Designing a minibinder against Cas5

The surface we are looking at is a short helix and a neighbouring strand of the bacterial type I-B CRISPR-associated protein Cas5, with the loops around them. A minibinder of 67 residues covered this mixture of hydrophobic and charged side chains.

Here is the target: MKLLSFQFSGRYGHFLRAEGGASAPSYPVPPRTAIMGLMGALLGLEKDQPQQVLDPAYIALSGRLPQTHWHKTKLRKDPPAPLPLTVKKSQKGSTRSKHEKATLIAQEWLLNPYYTIWVSIPEPYLTELEQRLKERRWHFQPCLGLSEMMADLTYLGSDDASLLPEGVYESDSIFPKKDADLDMNKILKREIAIHSLRMPHAVTSGRVFSHTSYFVERDARPIPVKTGKAFKAGNATLLFL

And here is the starting binder: MLVRVTIFFRGKRYVYNVRRSDVLPADLAEFLEEALREHGLTVRDIDSLEVERFEANEENERRFRRR

The two are predicted to dock like this:
Amino acid sequence: MKLLSFQFSGRYGHFLRAEGGASAPSYPVPPRTAIMGLMGALLGLEKDQPQQVLDPAYIALSGRLPQTHWHKTKLRKDPPAPLPLTVKKSQKGSTRSKHEKATLIAQEWLLNPYYTIWVSIPEPYLTELEQRLKERRWHFQPCLGLSEMMADLTYLGSDDASLLPEGVYESDSIFPKKDADLDMNKILKREIAIHSLRMPHAVTSGRVFSHTSYFVERDARPIPVKTGKAFKAGNATLLFL
Amino acid sequence: MLVRVTIFFRGKRYVYNVRRSDVLPADLAEFLEEALREHGLTVRDIDSLEVERFEANEENERRFRRR
């Protein structure tokens, strides 16, 4: 299986968690659905097409959990400004709508997010994506969540990925909890910081989201695992999202 | 060397203070898995696991003994 690899980074990022309330938290890494959307933007696919035409997709993701900052953003409808003092005949019933009070919403911004992504998608999209990555040619500007959060993409190359036999490995990528058993002895010995992360995996044509729970390492250190689902690609040992 | 293992699970914090010379990582891993199993849980159910090291000195030894 041919995998393309590239770095996906920028100064800020925000991958909105679909939560209600007075704050807008972020996933610390792009969910699989966001990576599908990124590829769609690079290829110039229409709105809902990436989730439909780019599957079956094999996507691996590596990256440290970035530092975050809670940025206060105003969310309000500004009423029309009060009319200036004008001719006397118009003052009687003419008050401009008063300003609605701004609602401050805290957004969680990722600081200097930096990810490595490996992908395999159906032809002709894989060949076109490789060409665009090499030429740095995008249909739409890549972003780290919000459109004002411009991303840098750096093509790293392609590798043939082969399935490894069931065994003990070091995963270079974030992986579904169901796909591997943690080697807790090595994890405790190496002092690896393991986090759980539940994120969107896919969305159907009916707009039904599915989620998967993942293990992720705080500093992107390789995670000791036992699995039969790991792939070797160049120097990387990968599990897919 | 003094080692602290912090586990978050279901929004609660559990702390284990371990002397490295006294407890092997394999013993600690077996203990944690067994303790979780008694609650019908596995390591897959944790929110996070972090390991932290401290120098073995008088202040840290007293802190660990006091709980």

At the outset, the binder's first helix lay against target M184, L188 and K189. Its third strand paired with the target backbone at I194 and S196, and the preceding loop reached toward target K177 and D181. A script chose the mutations, applying each step to the running best. All structures and binding outcomes were computational estimates, and none was measured.

Step 1. If tested, D47E/L49I was expected to come out behind the running best, our starting design. Binder D47 and L49 had formed the backbone hydrogen bonds to target S196 and I194, with L49 also resting on M184. The variant could not be placed reliably on the target, so we had no new contacts to explain the loss or to separate the mutations. The pair was dropped.

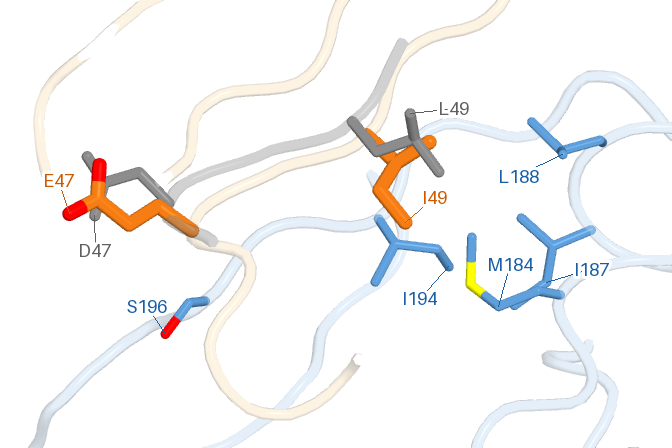
D47E/L49I is shown near target M184, I194 and S196, with old side chains gray, new ones orange and target residues blue. Dashes in these pictures mark polar contacts in a single prediction; the text counts only contacts that most of the models share.

Step 2. With L32E, predicted binding was compromised. The leucine, on the binder's first helix, had touched target L188, while the glutamate variant gave no trustworthy bound structure. A plausible reading was that a charge was costly beside that hydrophobic side chain. The starting design stayed.

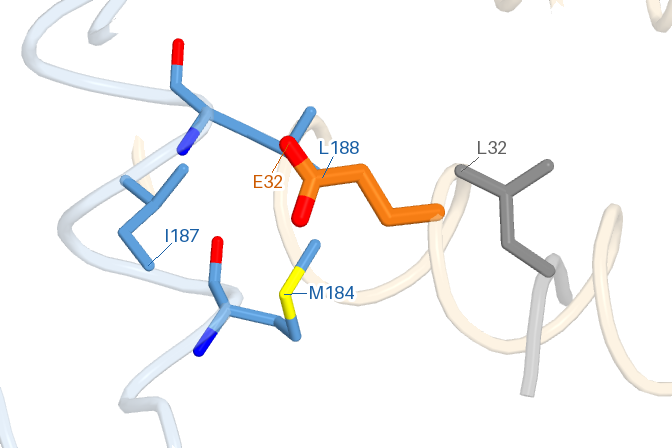
L32E is overlaid on the earlier design's pose, beside target M184, I187 and L188.

Step 3. V43T/L49I was modelled as beneficial for binding, and it became the running best. In the binder's loop, threonine kept valine's contacts with target L182 and M184 and added a hydrogen bond to the L182 backbone. The two side chains have similar shapes, but threonine offers a hydroxyl. On the strand, binder I49 kept its backbone pairing and spread its packing from target M184 to I187 and I194. Either mutation, or both, could have helped.

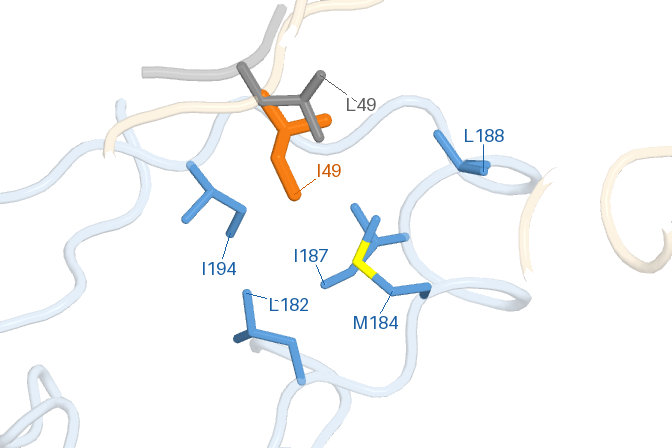
L49I is shown with target M184, I187 and I194.

Step 4. Within the binder, R53H greatly increased computed affinity and was carried forward. Arginine, on the third strand, had formed a salt bridge with target E191. Histidine instead lay against R190 and E191 and bonded to E191 through its own backbone. Nearby, binder V51 shifted from target E191 to I187 and R190 and gained a backbone pairing with I192. That longer strand pairing may have outweighed the loss of the salt bridges to E191 from both binder R53 and R20.

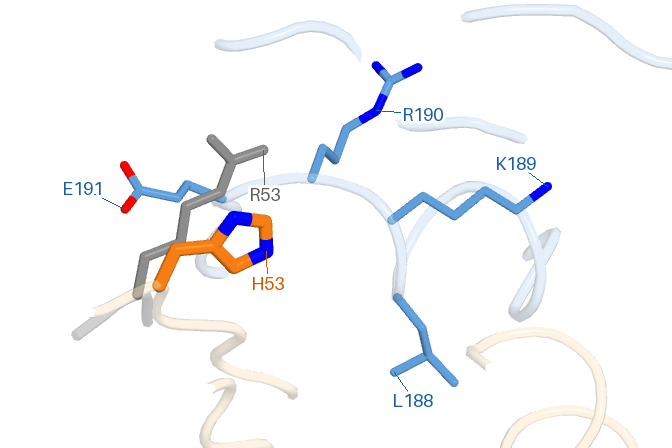
R53H is shown near target R190 and E191, with the old binder overlaid on the new pose.

Step 5. For H53Y, predicted affinity stayed about level with the running best. Tyrosine preserved histidine's contacts with target R190 and E191 and added a hydrogen bond to the L188 backbone, without evident benefit. Either ring apparently suited this site, and H53 remained.

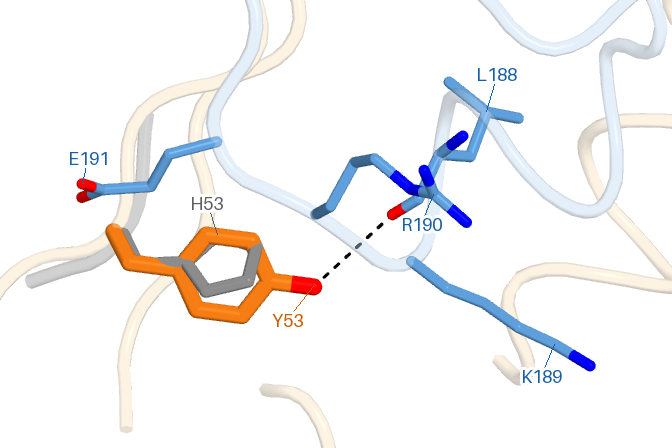
H53Y is shown beside target L188, R190 and E191.

Step 6. The binder with L28A was predicted to underperform the running best by a wide margin, and it was set aside. Leucine had reached from the first helix to target L188, which alanine hardly grazed. Binder V51 also lost its packing against target I187, L188 and R190. Trimming one side chain seemed to loosen a whole hydrophobic cluster, and gains elsewhere, including a salt bridge from binder D47 to target K177, did not compensate.

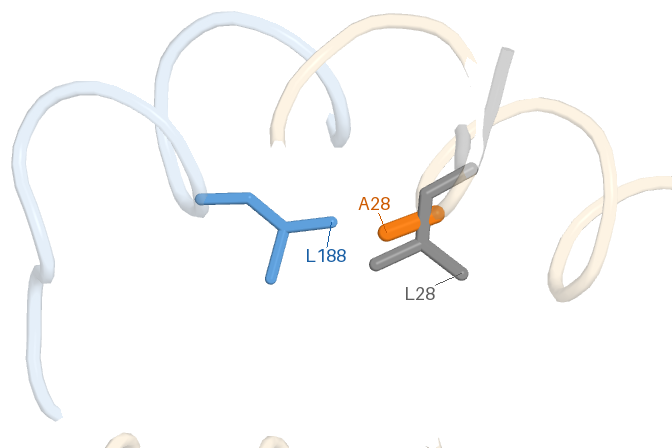
L28A is shown facing target L188.

Step 7. In a test, A29Q/V51A was expected to finish behind the running best. Binder A29 had sat against target M184 and N185, whereas glutamine found no lasting partner. At binder position 51, alanine kept the backbone bond to target I192 but gave up valine's packing on I187, L188, R190 and I192. Either loss could have mattered, and neither mutation was kept.

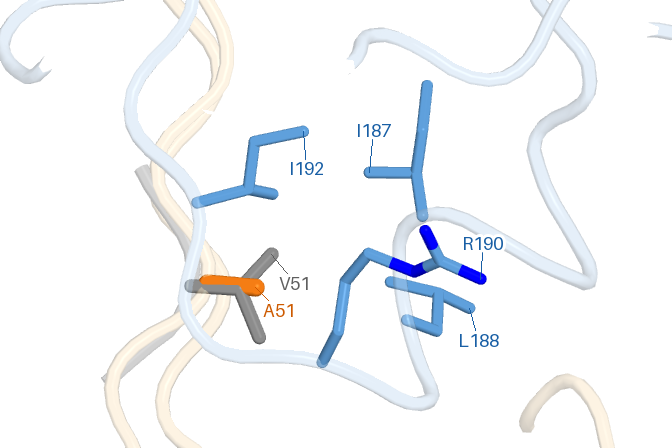
V51A is shown among target I187, L188, R190 and I192.

Step 8. With E33N, modelled binding was essentially untouched. Both side chains leaned from the binder's first helix onto target M184, which suggested that this contact did not need a negative charge. E33 stayed.

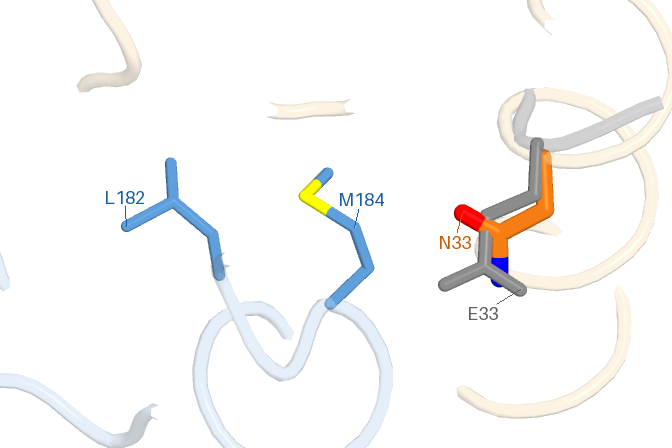
E33N is shown near target L182 and M184.

Step 9. P25Y/D47E was computed to be roughly neutral for binding and was not adopted. On the binder's helix, tyrosine touched target L188 and K189, as proline had. On its strand, glutamate kept aspartate's hydrogen bonds to target S196. Those bonds used the binder's backbone, which may be why a longer side chain was tolerated here.

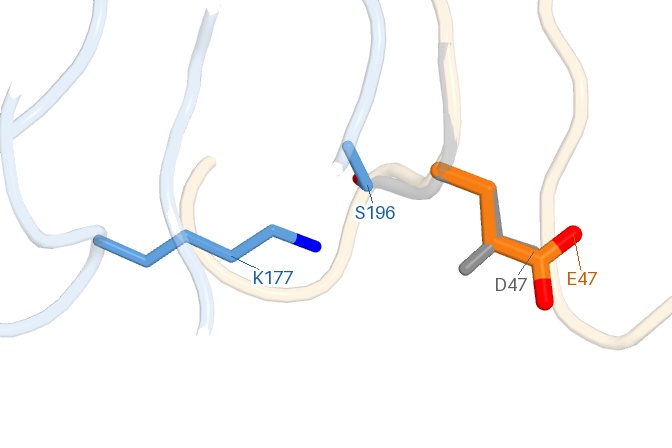
D47E is shown with target K177 and S196.

Step 10. The R10G/P25Y change increased the binder's predicted affinity and gave us a new running best. Binder position 10, in a loop, had no persistent target contact before or after. Y25 kept proline's contact with target K189 but not with L188. Elsewhere, binder L32 settled against target L188, and binder R44 against target D181. Since P25Y had also appeared in the neutral pair, an indirect effect of glycine was possible, but the contacts did not establish the cause.

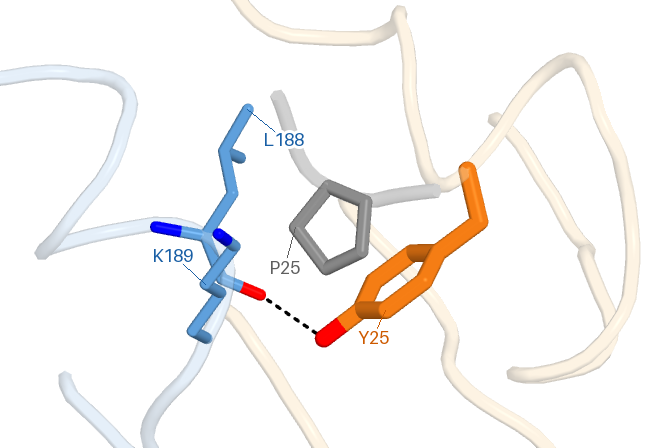
P25Y is shown near target L188 and K189, with the old binder overlaid on the new pose.

Step 11. For L28K/T43Y, computed affinity fell steeply, and the pair was discarded. Lysine at binder position 28 all but lost leucine's contact with target L188, much as alanine had. Tyrosine in the binder's loop still touched target M184 but lost threonine's packing and hydrogen bond at L182. Both sites probably fitted less well, though we could not divide the cost between them.

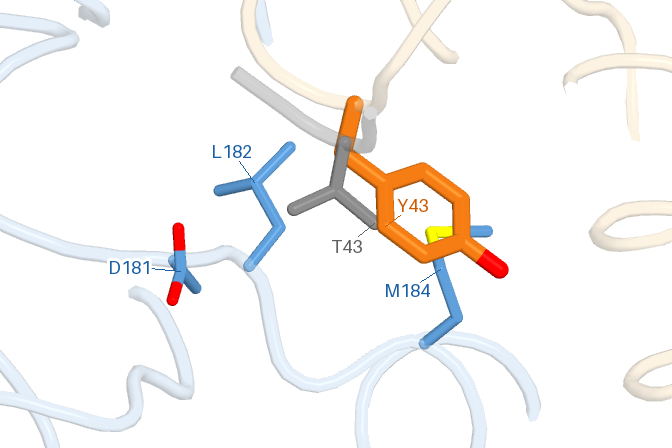
T43Y is shown beside target D181, L182 and M184.

Step 12. The binder with R44E/S48F fell far short of the running best in the predictions and was not kept. Binder R44 had lain along target K177, K178, A180 and D181, bonding to the K178 and A180 backbones and forming a salt bridge with D181. Glutamate reached only K177 and K178, and binder T43 lost its bond to target L182. On the strand, F48 rested on target H195, which serine had only brushed. The charge reversal was the likelier cause, although it was not isolated.

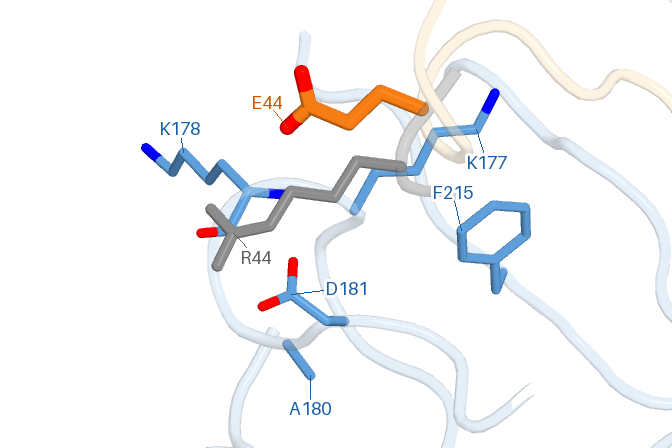
R44E is shown with target K177, K178, A180 and D181.

Step 13. If tested, T43L/R44E was expected to trail the running best. Binder L43 still touched target L182 and M184 but had no hydroxyl for threonine's hydrogen bond. Binder E44 placed a negative charge close to target D181, where arginine had made a salt bridge. Lost bonding and repulsion may both have contributed, so T43 and R44 stayed.

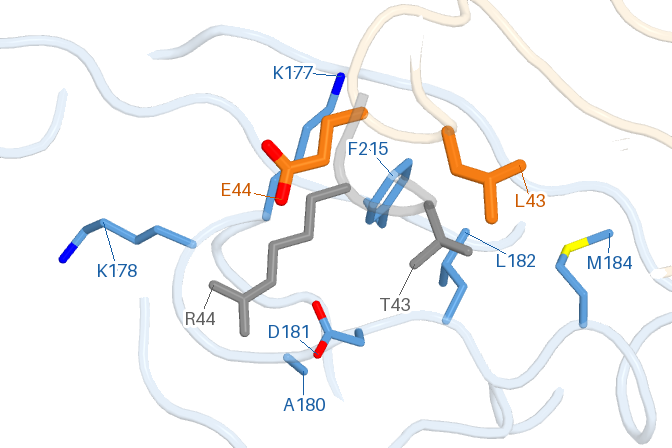
T43L/R44E is shown near target K177, D181, L182 and M184.

Step 14. With K12R, predicted binding was about the same. Neither side chain, on the binder's second strand, held a contact with the target, so this conservative swap presumably had little to act on. K12 remained.

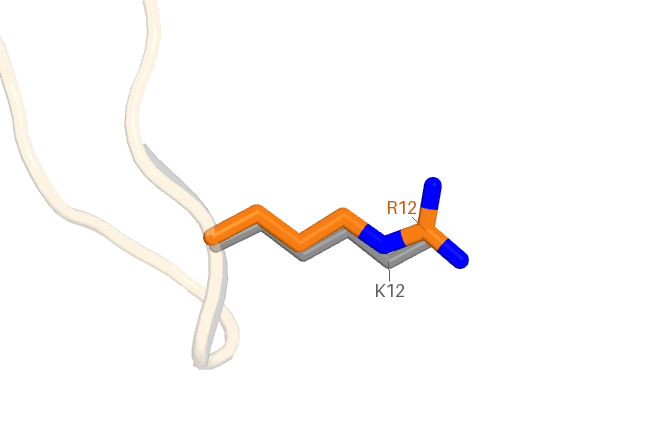
K12R is shown with no target residue near enough to draw.

Step 15. R44L was modelled as strongly detrimental to binding and was rejected. Leucine still touched target K177 but lost arginine's bonds to the K178 and A180 backbones and its salt bridge with D181. Next door, binder T43 lost its bond to target L182 and its contact with M184. This mutation came alone and introduced no negative charge, suggesting that arginine's own polar contacts helped to anchor the loop.

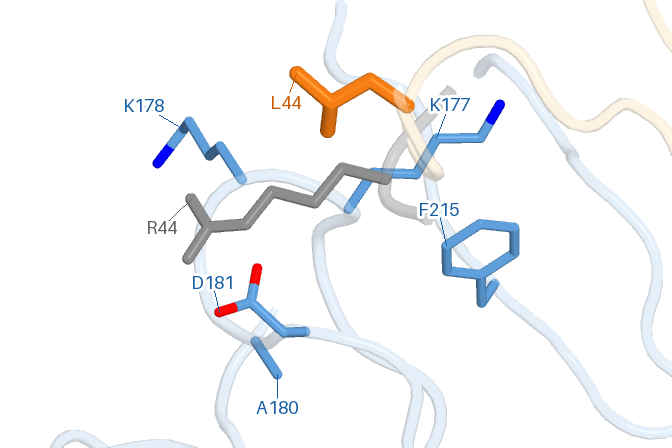
R44L is shown beside target K177, K178, A180 and D181.

That left R10G/P25Y/V43T/L49I/R53H as the best design overall. It had a confidently modelled interface and was predicted to bind far better than the start.

Here is its sequence: MLVRVTIFFGGKRYVYNVRRSDVLYADLAEFLEEALREHGLTTRDIDSIEVEHFEANEENERRFRRR

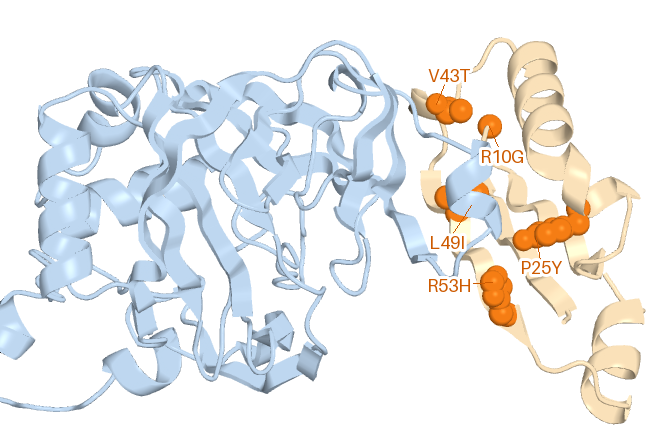
The whole final complex is shown with the target pale blue, the binder pale orange and the side chains that differ from the start as orange spheres.

So what did this target want? Against its helix, the predictions favored hydrophobic side chains: binder L28 and L32 on target L188, with I49 on M184 and V51 on I187 and L188. A small A29 completed that face, although positions 29, 49 and 51 were only changed in pairs. Along the target strand, they favored backbone pairing from binder positions 47, 49 and 51 to S196, I194 and I192, followed by histidine or tyrosine rather than arginine at 53.

In the binder's loop, they favored arginine at 44, facing target D181, and, less certainly, threonine at 43, bonding to the L182 backbone. G10 and Y25 were favored as a pair, for unclear reasons. What the predictions advised against was shrinking L28, putting a charge on the helix positions facing target L188, or trading R44 for an acidic or hydrophobic side chain.